# A Nanobody Against a Helical Face of a Micromonosporaceae ATP-Binding Protein

A tryptophan, with its broad indole ring, marks one side of a largely helical site on an ATP-binding protein from Micromonosporaceae. The binder is a nanobody of 120 residues. Structures and binding outcomes alike come from computation, and none has been measured.

Target sequence, possibly a single domain of the protein: MGEDRQPQRDRASPPSAGPEAADLLDEPFTAATVTELRHLLAAHVASSGLTGDPADDFVLAVHELVTNAVRHGGGIGRLHLSRCDGVLRCTVTDYGAGQDDVPVDLPDADVPGGRGLWLAHHLTGTLALRRRPDGLAATVSAHLPAAPPDAGTGVGATRRG

Starting nanobody: QVQLQESGGGLVQPGGSLRLSCAASGSYSIALLMGWYRQTPGNQRELVATINYNGSTVYADSLKGRFTISRENAENTVYLQMNSLKPEDTAIYYCKYRLLLPKTDVGSYWGQGTQVTVSS

This is the structural model for those sequences.
């Protein structure tokens, strides 16, 4: 949206009472820190109310984006997880060789890094790529359930073949 | 048709070790995510560890250092090495695979579970 939207200084403290945009995680990362980042991501996704296969798919998709940033995007990146209007959104930005600021197509799966990007899109149906002057931004999203049951029987109580 | 075969559970004394294995058979392209979960009566199934197809792992915080997940790609098998076992590790252990199937469908498959009992 608009370029100069001021940060809300008087936002209600977490947890918020209503469905507002919220930054859940905003972390730089390197190859040395990705293991902790992956655990932190999984914890925040679980706290958001996303569970089961959709949560596994979302976390796996983000892991693919983080792996691409480390292996193919210069080794350093930033992860931003947010929630807005019932949508969980994660953007992974790398700081490799930037070029244009235009959307890019999904690369073939056999191009280095392309298989992970293909999987991120296939698992979520939501992958969006933008080439930036300072790198690549990759975003995946998931719809949150309307009211998570905090009395929490986990998915482990059901058996499925 | 995909089938999972778990093995390696049983009775062990405290401080002992067990190695669980779970082999996947049937038609699939890639095992995207493989993992182990455990469950005690009256409780929900909890994560023990996962490993994805790139080799990245996630562990439950309380189990890291005692348990190690690994995989053997040539045999489509995931392992859980369990060391320094304690009575509170007694549970049914389930493997789970998240698979990419031949026509690009994605599915989840669970093993039948294998009992681990640590007697004290």
């Amino acid at each position: 949206m608009g370029e100069d939207r001021q940060p809300q200084r008087d936002r209600a403290s977490p947890p918020s009472a209503g469905p507002e945009a919220a930054d859940l995680l905003d972390e730089p990362f390197t190859a040395a820190t990705v293991t902790e980042l992956r655990h932190l991501l999984a914890a925040h996704v679980a706290s958001s109310g996303l569970t089961g296969d959709p949560a596994d798919d979302f976390v796996l998709a983000v892991h693919e984006l983080v792996t691409n940033a480390v292996r193919h995007g210069g080794g350093i990146g930033r992860l931003h997880l947010s929630r807005c209007d019932g949508v969980l959104r994660c953007t992974v930005t790398d700081y490799g060789a930037g070029q244009d600021d235009v959307p890019v197509d999904l690369p073939d799966a056999d191009v280095p890094g392309g298989r992970g990007l293909w999987l991120a899109h296939h698992l979520t149906g939501t992958l969006a790529l933008r080439r930036r002057p300072d790198g690549l931004a990759a975003t995946v999203s998931a719809h949150l359930p309307a009211a998570p049951p905090d009395a929490g029987t986990g998915v482990g109580a059901t058996r499925r073949g | 048709q995909v089938q999972l075969q778990e093995s390696g559970g049983g009775l062990v004394q405290p401080g002992g070790s067990l190695r669980l294995s779970c082999a996947a058979s049937g038609s699939y392209s890639i095992a995207l995510l493989m993992g182990w979960y455990r469950q005690t009566p009256g409780n929900q199934r909890e994560l023990v560890a996962t490993i994805n197809y790139n080799g990245s792992t996630v562990y439950a915080d309380s189990l890291k250092g005692r348990f190690t997940i690994s995989r053997e790609n040539a045999e489509n098998t995931v392992y859980l090495q369990m060391n320094s076992l304690k009575p509170e590790d007694t549970a049914i252990y389930y493997c789970k695979y998240r698979l990419l199937l031949p026509k690009t469908d994605v599915g989840s498959y669970w093993g039948q579970g294998t009992q681990v009992t640590v007697s004290s």

Residues are numbered sequentially along each chain, without an antibody numbering scheme. On the target, Trp118 forms a mostly nonpolar patch with Leu119, His122 and Leu123, while Asp53, Asp56 and Asp57 form an acidic cluster. The nanobody's CDR3 reaches both, and CDR1 touches Leu119 and Asp56. CDR2 lies against the target's Arg38, His39, Leu60 and Glu64. Each variant is built from, and compared with, the best design so far, called the reference.

## The polar edge and the tryptophan patch

The first swap, N54D, replaces a CDR2 asparagine that hydrogen-bonds to the target's Glu64. The variant is predicted to bind better and becomes the reference. The new aspartate bonds to the target's His63 instead, while the binder's Ser56 loses its hydrogen bond and packing with Arg38. A carboxylate is a good acceptor for a histidine donor, so this pairing may outweigh what is lost.

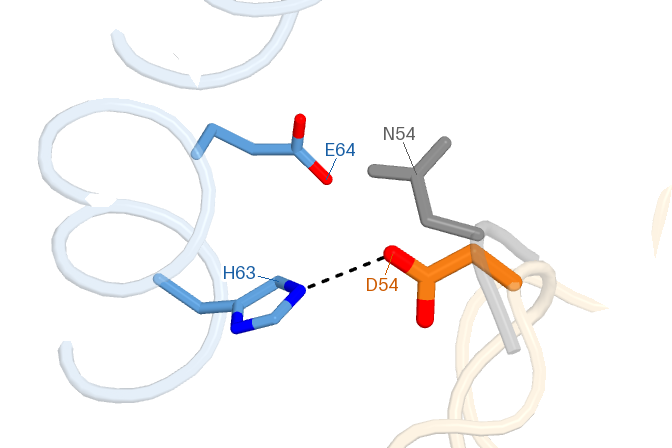
N54D beside the target's His63 and Glu64, with the old side chain in gray, the new one in orange and target residues in blue. The close-ups each come from a single predicted structure, whose polar contacts are dashed; the text counts only contacts that most of the models share.

In CDR3, L100F enlarges a leucine that only grazes the target's His122. This swap is expected to reduce affinity sharply. The phenylalanine does pack against Trp118 and His122, so the contacts do not explain the loss, and a fuller interface is evidently no guarantee of a better prediction.

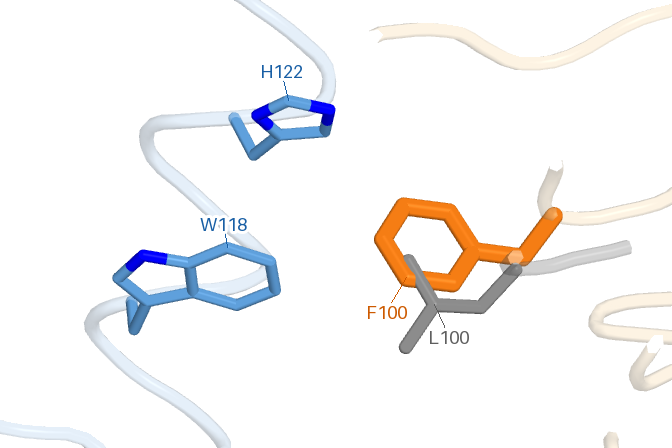
L100F with the target's Trp118 and His122.

## The acidic cluster and its surroundings

The binder's Arg98, also in CDR3, rests against the target's Asp53 and forms salt bridges with Asp53 and Asp57. With R98D, the modelled interaction gets far weaker, and no reliable pose emerges. Reversing the charge presumably trades those bridges for repulsion among carboxylates.

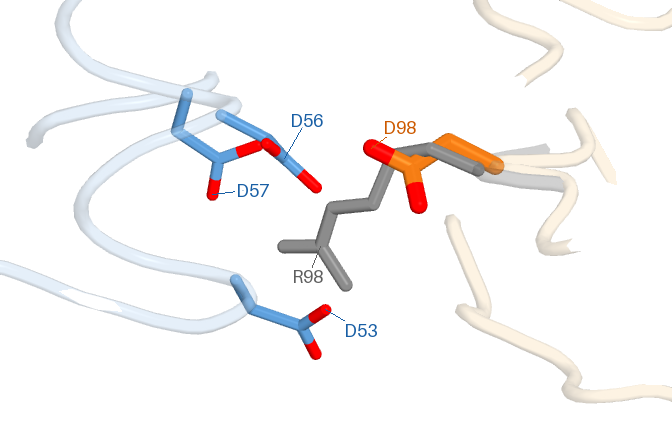
R98D laid onto the reference pose, near the target's Asp53, Asp56 and Asp57.

The next variant combines Y53F and S108G. The binder's Tyr53 in CDR2 hydrogen-bonds to Glu64 and packs against both Glu64 and Leu119, while its Ser108 in CDR3 hydrogen-bonds to the target's Asp53. The pair is predicted to bind much worse, with no dependable placement on the target. Each swap removes a hydroxyl that can donate to a carboxylate, and either or both could be responsible.

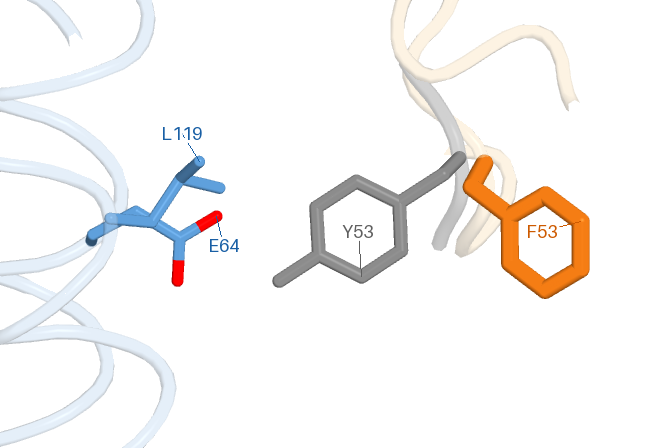
Y53F laid onto the reference pose, with the target's Glu64 and Leu119.

L33R and V58K introduce positive charges where the binder's Leu33 in CDR1 leans on the target's Asp56 and its Val58 in CDR2 leans on Arg38. This variant is expected to be a weaker binder. Arg33 forms salt bridges with the target's Asp53 and Asp57, and Lys58 with Asp56, but the pose shifts. Although the binder's Asp54 gains a bridge to Arg38, it loses His63, and contacts from the binder's Leu32 to Leu119 and from its Tyr59 backbone to His39 disappear. The added charges may draw the nanobody into a less suitable position.

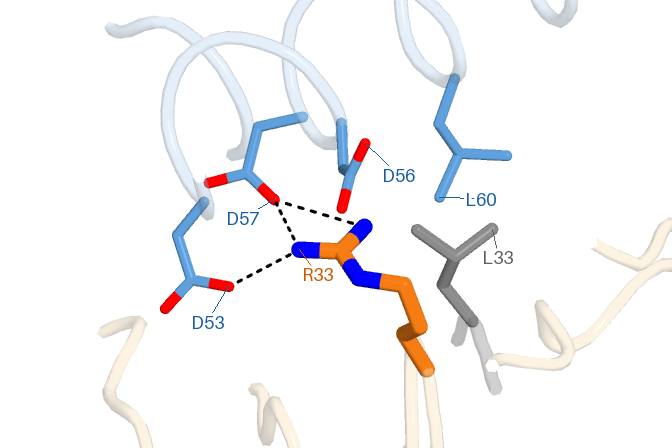
L33R among the target's Asp53, Asp56, Asp57 and Leu60.

Two CDR3 swaps come together in K96L and T104F. The binder's Lys96 forms salt bridges with the target's Asp53 and Asp56, and its Thr104 makes a backbone hydrogen bond with His122. Predicted binding is far worse, and the complex cannot be modelled with confidence. Leucine cannot replace the lysine's charge, and phenylalanine might crowd the loop, but their effects are not separated.

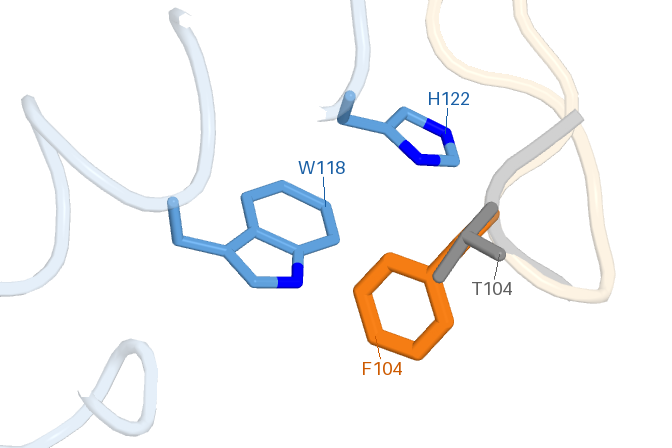
T104F laid onto the reference pose, beside the target's Trp118 and His122.

## CDR2 along Arg38 and His39

Y59H changes a binder residue that reaches the target's His39 through a backbone hydrogen bond. Predicted affinity is essentially unchanged, and the reference stays. Histidine keeps the bond, as might be expected of a contact that does not use the side chain.

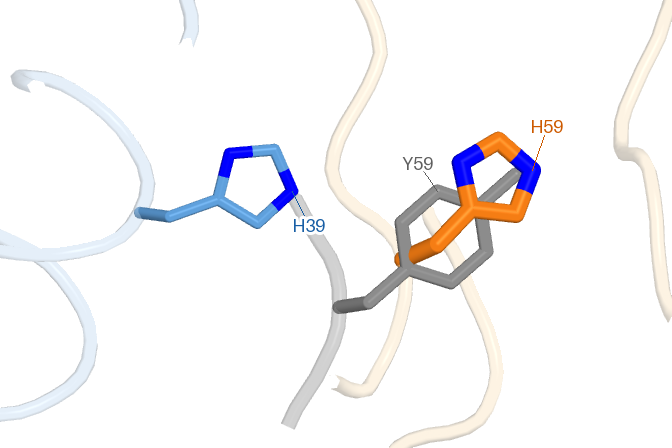
Y59H next to the target's His39.

One position earlier, V58D puts an acid in place of the valine that packs against the target's Arg38. The variant is predicted to bind about as well as the reference and is not adopted. The aspartate lies against His39, with no salt bridge to Arg38. The binder's Tyr59 loses its backbone bond while its Leu100 gains packing on Trp118, changes that may roughly cancel.

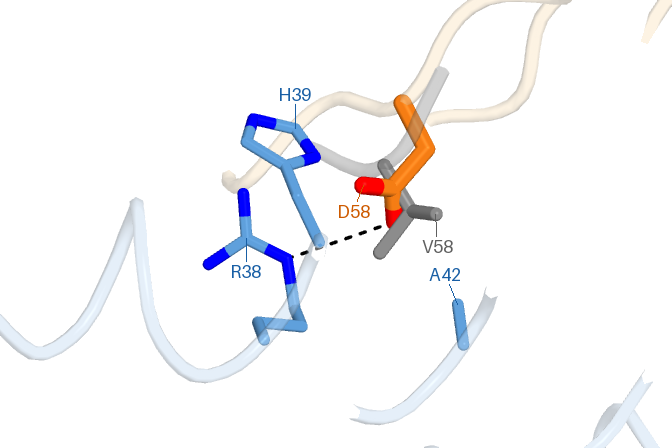
V58D with the target's Arg38, His39 and Ala42.

S56T alters a binder serine in slight contact with the target's Arg38 and His63, and the accompanying S108E replaces the serine bonded to the target's Asp53. Together they are expected to reduce affinity greatly, and no convincing pose is found. A glutamate facing the acidic cluster is a plausible cause, though the threonine is never tested alone.

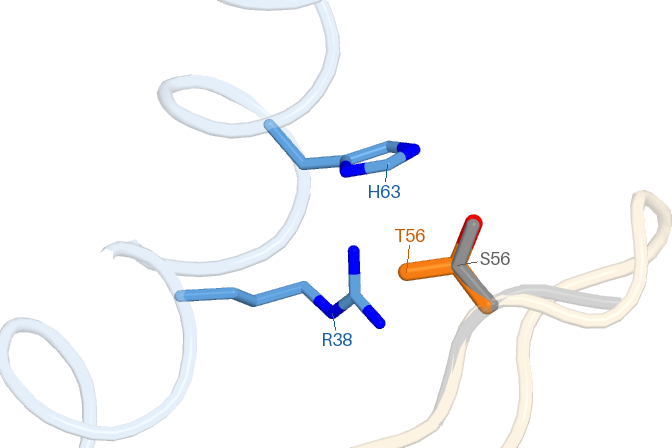
S56T laid onto the reference pose, near the target's Arg38 and His63.

## CDR3 between the aspartates and Leu123

The binder's Val106 packs against the target's Leu123. When V106E is introduced, the modelled interaction becomes much weaker and the position of the nanobody is uncertain. Glutamate probably suits neither the nonpolar leucine nor the nearby aspartates.

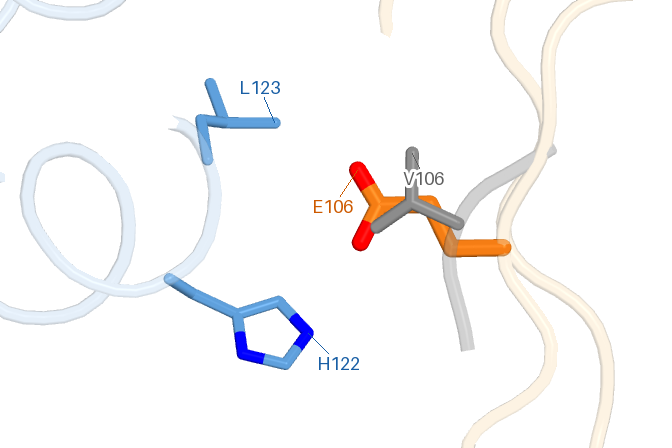
V106E laid onto the reference pose, with the target's His122 and Leu123.

T57V replaces a CDR2 threonine that just brushes the target's Arg38 and His39, and R98K exchanges the arginine bridging the target's Asp53 and Asp57 for another base. The variant is expected to be a far weaker binder and has no trustworthy pose. Lysine keeps the charge but lacks the reach and the broad hydrogen-bonding group of arginine. That may matter here, although the valine could also contribute.

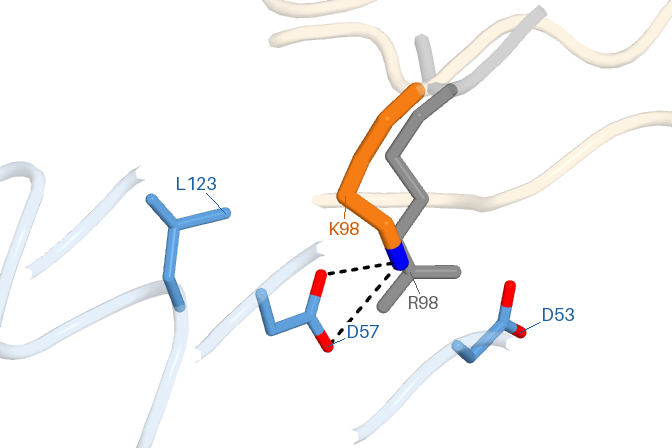
R98K with the target's Asp53, Asp57 and Leu123.

V106P returns to the binder valine that sits against the target's Leu123. It is predicted to bind much worse, without a well-defined complex. Proline is largely nonpolar, but it restricts the backbone and removes an amide hydrogen, so it may distort CDR3.

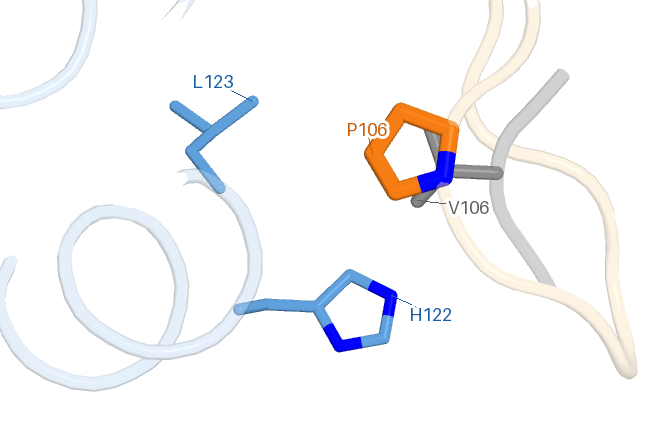
V106P near the target's His122 and Leu123.

The same valine changes in V106M, here joined by Y59D at the binder position whose backbone bonds to the target's His39. This pair is expected to enhance affinity, and both swaps pass into the new reference. Met106 packs against His122 as well as Leu123, Asp59 keeps the backbone bond, and the binder's Ser56 regains its packing on Arg38. A longer, flexible nonpolar chain plausibly covers the patch better, but the gain cannot be assigned to either swap alone.

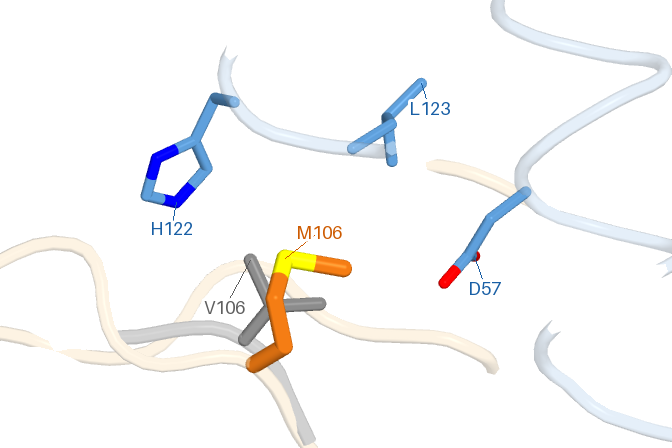
V106M with the target's Asp57, His122 and Leu123.

## Side chains facing Ala42, Leu123 and His63

In this reference, the binder's Val58 packs against the target's Arg38 and Ala42, and its Ser108 still bonds to the target's Asp53. With V58I and S108N, the modelled interaction gets weaker. Isoleucine keeps the valine's partners, whereas asparagine touches Asp53 without a hydrogen bond. The pose shifts, giving CDR3 more packing on Trp118 and Leu123, but the binder's Arg98 loses its bridge to Asp53 and its Leu33 leaves Asp56. The looser hold on the acidic cluster may explain the decline, whichever swap causes it.

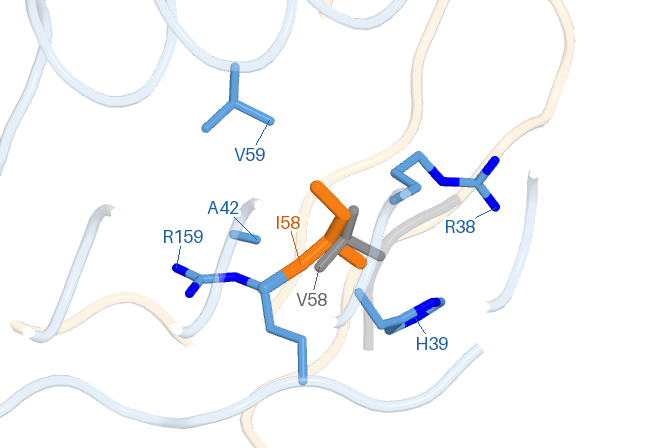
V58I with the target's Arg38, His39 and Ala42.

M106T shortens the binder side chain that lies across the target's His122 and Leu123. The result is expected to be a weaker binder. Threonine hardly reaches either residue, and new packing of the binder's Leu32 on Leu60 and Leu100 on Trp118 apparently does not compensate. This single swap supports the value of nonpolar reach at position 106.

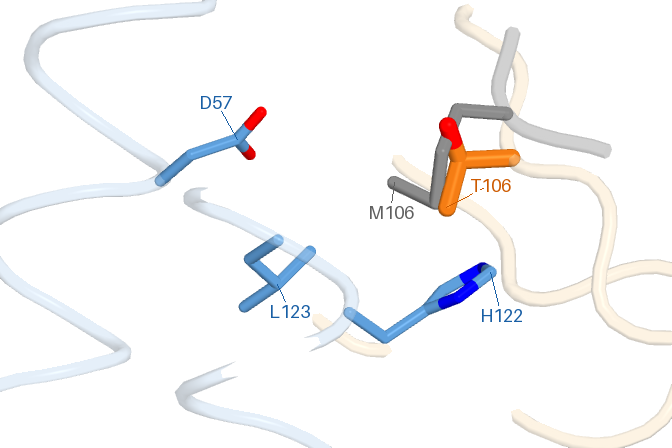
M106T beside the target's Asp57, His122 and Leu123.

V58F places an aromatic ring where the binder's valine meets the target's Arg38 and Ala42. The swap is expected to reduce affinity. Phenylalanine keeps both contacts and adds His39, which also gains a hydrogen bond with the binder's Asp61. However, the binder's Asp59 loses its backbone bond, its Ser56 loses packing on Arg38, and its Asp54 comes close to the like-charged Glu64 of the target. The ring's bulk seems to unsettle the rest of CDR2.

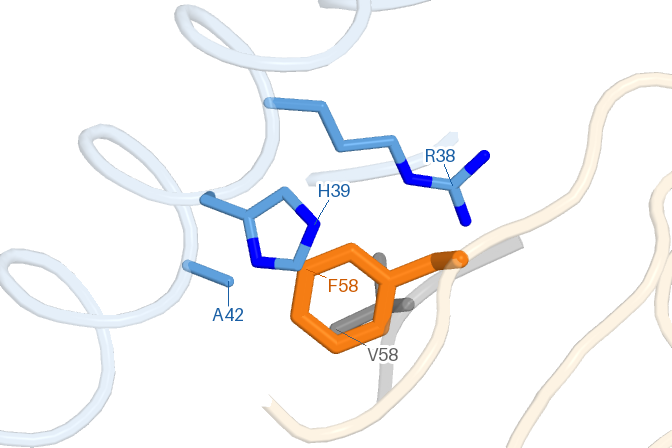
V58F against the target's Arg38, His39 and Ala42.

D54Q and S108Y replace two hydrogen-bonding residues of the binder, the aspartate paired with the target's His63 and the serine paired with its Asp53. Predicted affinity falls steeply, and no credible pose remains. Both replacements are larger and may overshoot partners that short side chains reach comfortably, though their shares of the loss are unknown.

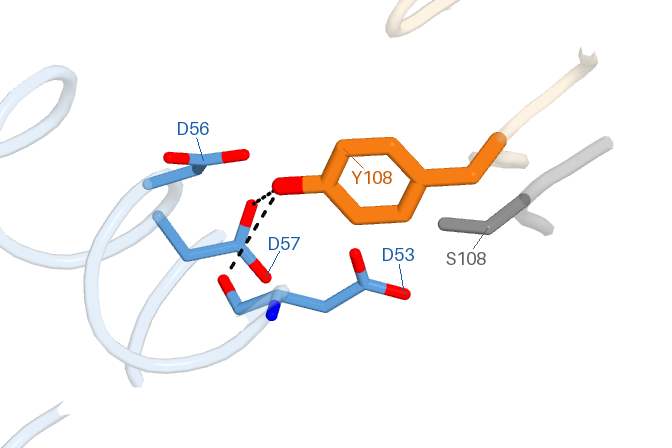
S108Y laid onto the reference pose, by the target's Asp53, Asp56 and Asp57.

D54L likewise replaces the binder aspartate bonded to the target's His63, while S56G removes the side chain resting on Arg38. The variant is predicted to bind worse. Leucine packs against His63 but cannot hydrogen-bond through its side chain, and glycine makes only faint contact with Arg38 and His63. Either loss could loosen CDR2.

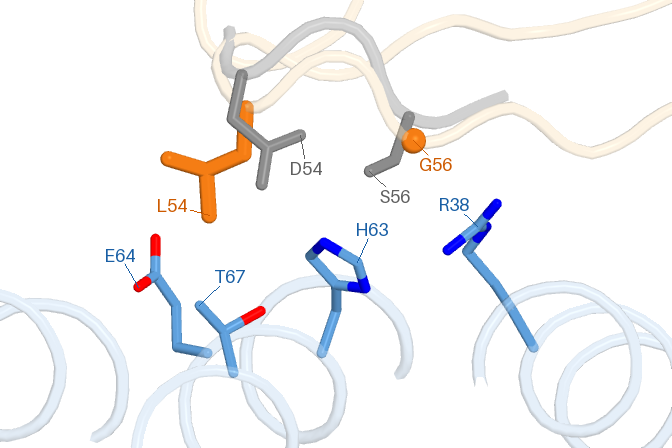
D54L and S56G with the target's Arg38, His63, Glu64 and Thr67.

## The complete interface

The best design overall carries N54D, Y59D and V106M. Its interface is modelled with confidence, and it is predicted to bind far better than the starting nanobody.

Final sequence: QVQLQESGGGLVQPGGSLRLSCAASGSYSIALLMGWYRQTPGNQRELVATINYDGSTVDADSLKGRFTISRENAENTVYLQMNSLKPEDTAIYYCKYRLLLPKTDMGSYWGQGTQVTVSS

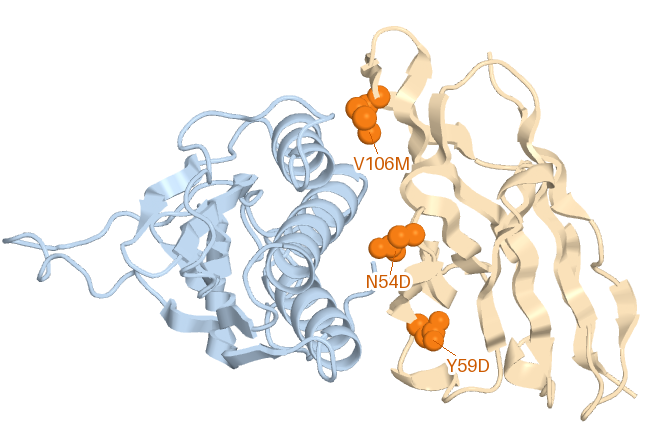
The whole final complex, with the target in pale blue, the binder in pale orange and the side chains that differ from the start as orange spheres.

At the target's acidic cluster, the predictions favor keeping the binder's Lys96 and Arg98 for salt bridges and the small Ser108 as a hydrogen-bond donor. Every variant altering these residues has weaker predicted binding, although only position 98 is changed alone. On the tryptophan patch, they favor a long nonpolar side chain such as methionine at binder position 106, supported by Thr104 against Trp118 and His122 and by Leu32 against Leu119.

In CDR2, the favored arrangement has an aspartate at position 54 for the target's His63, Tyr53 for Glu64, and Ser56 and a compact residue at 58 beside Arg38. Position 59 binds through its backbone and appears tolerant of different side chains. The predictions argue against acids at binder positions 98 and 106, and probably 108, against proline or threonine at 106, and against phenylalanine at 58 or 100. They also disfavor adding positive charges at 33 and 58 together, where new salt bridges come with a shifted pose and the loss of existing contacts.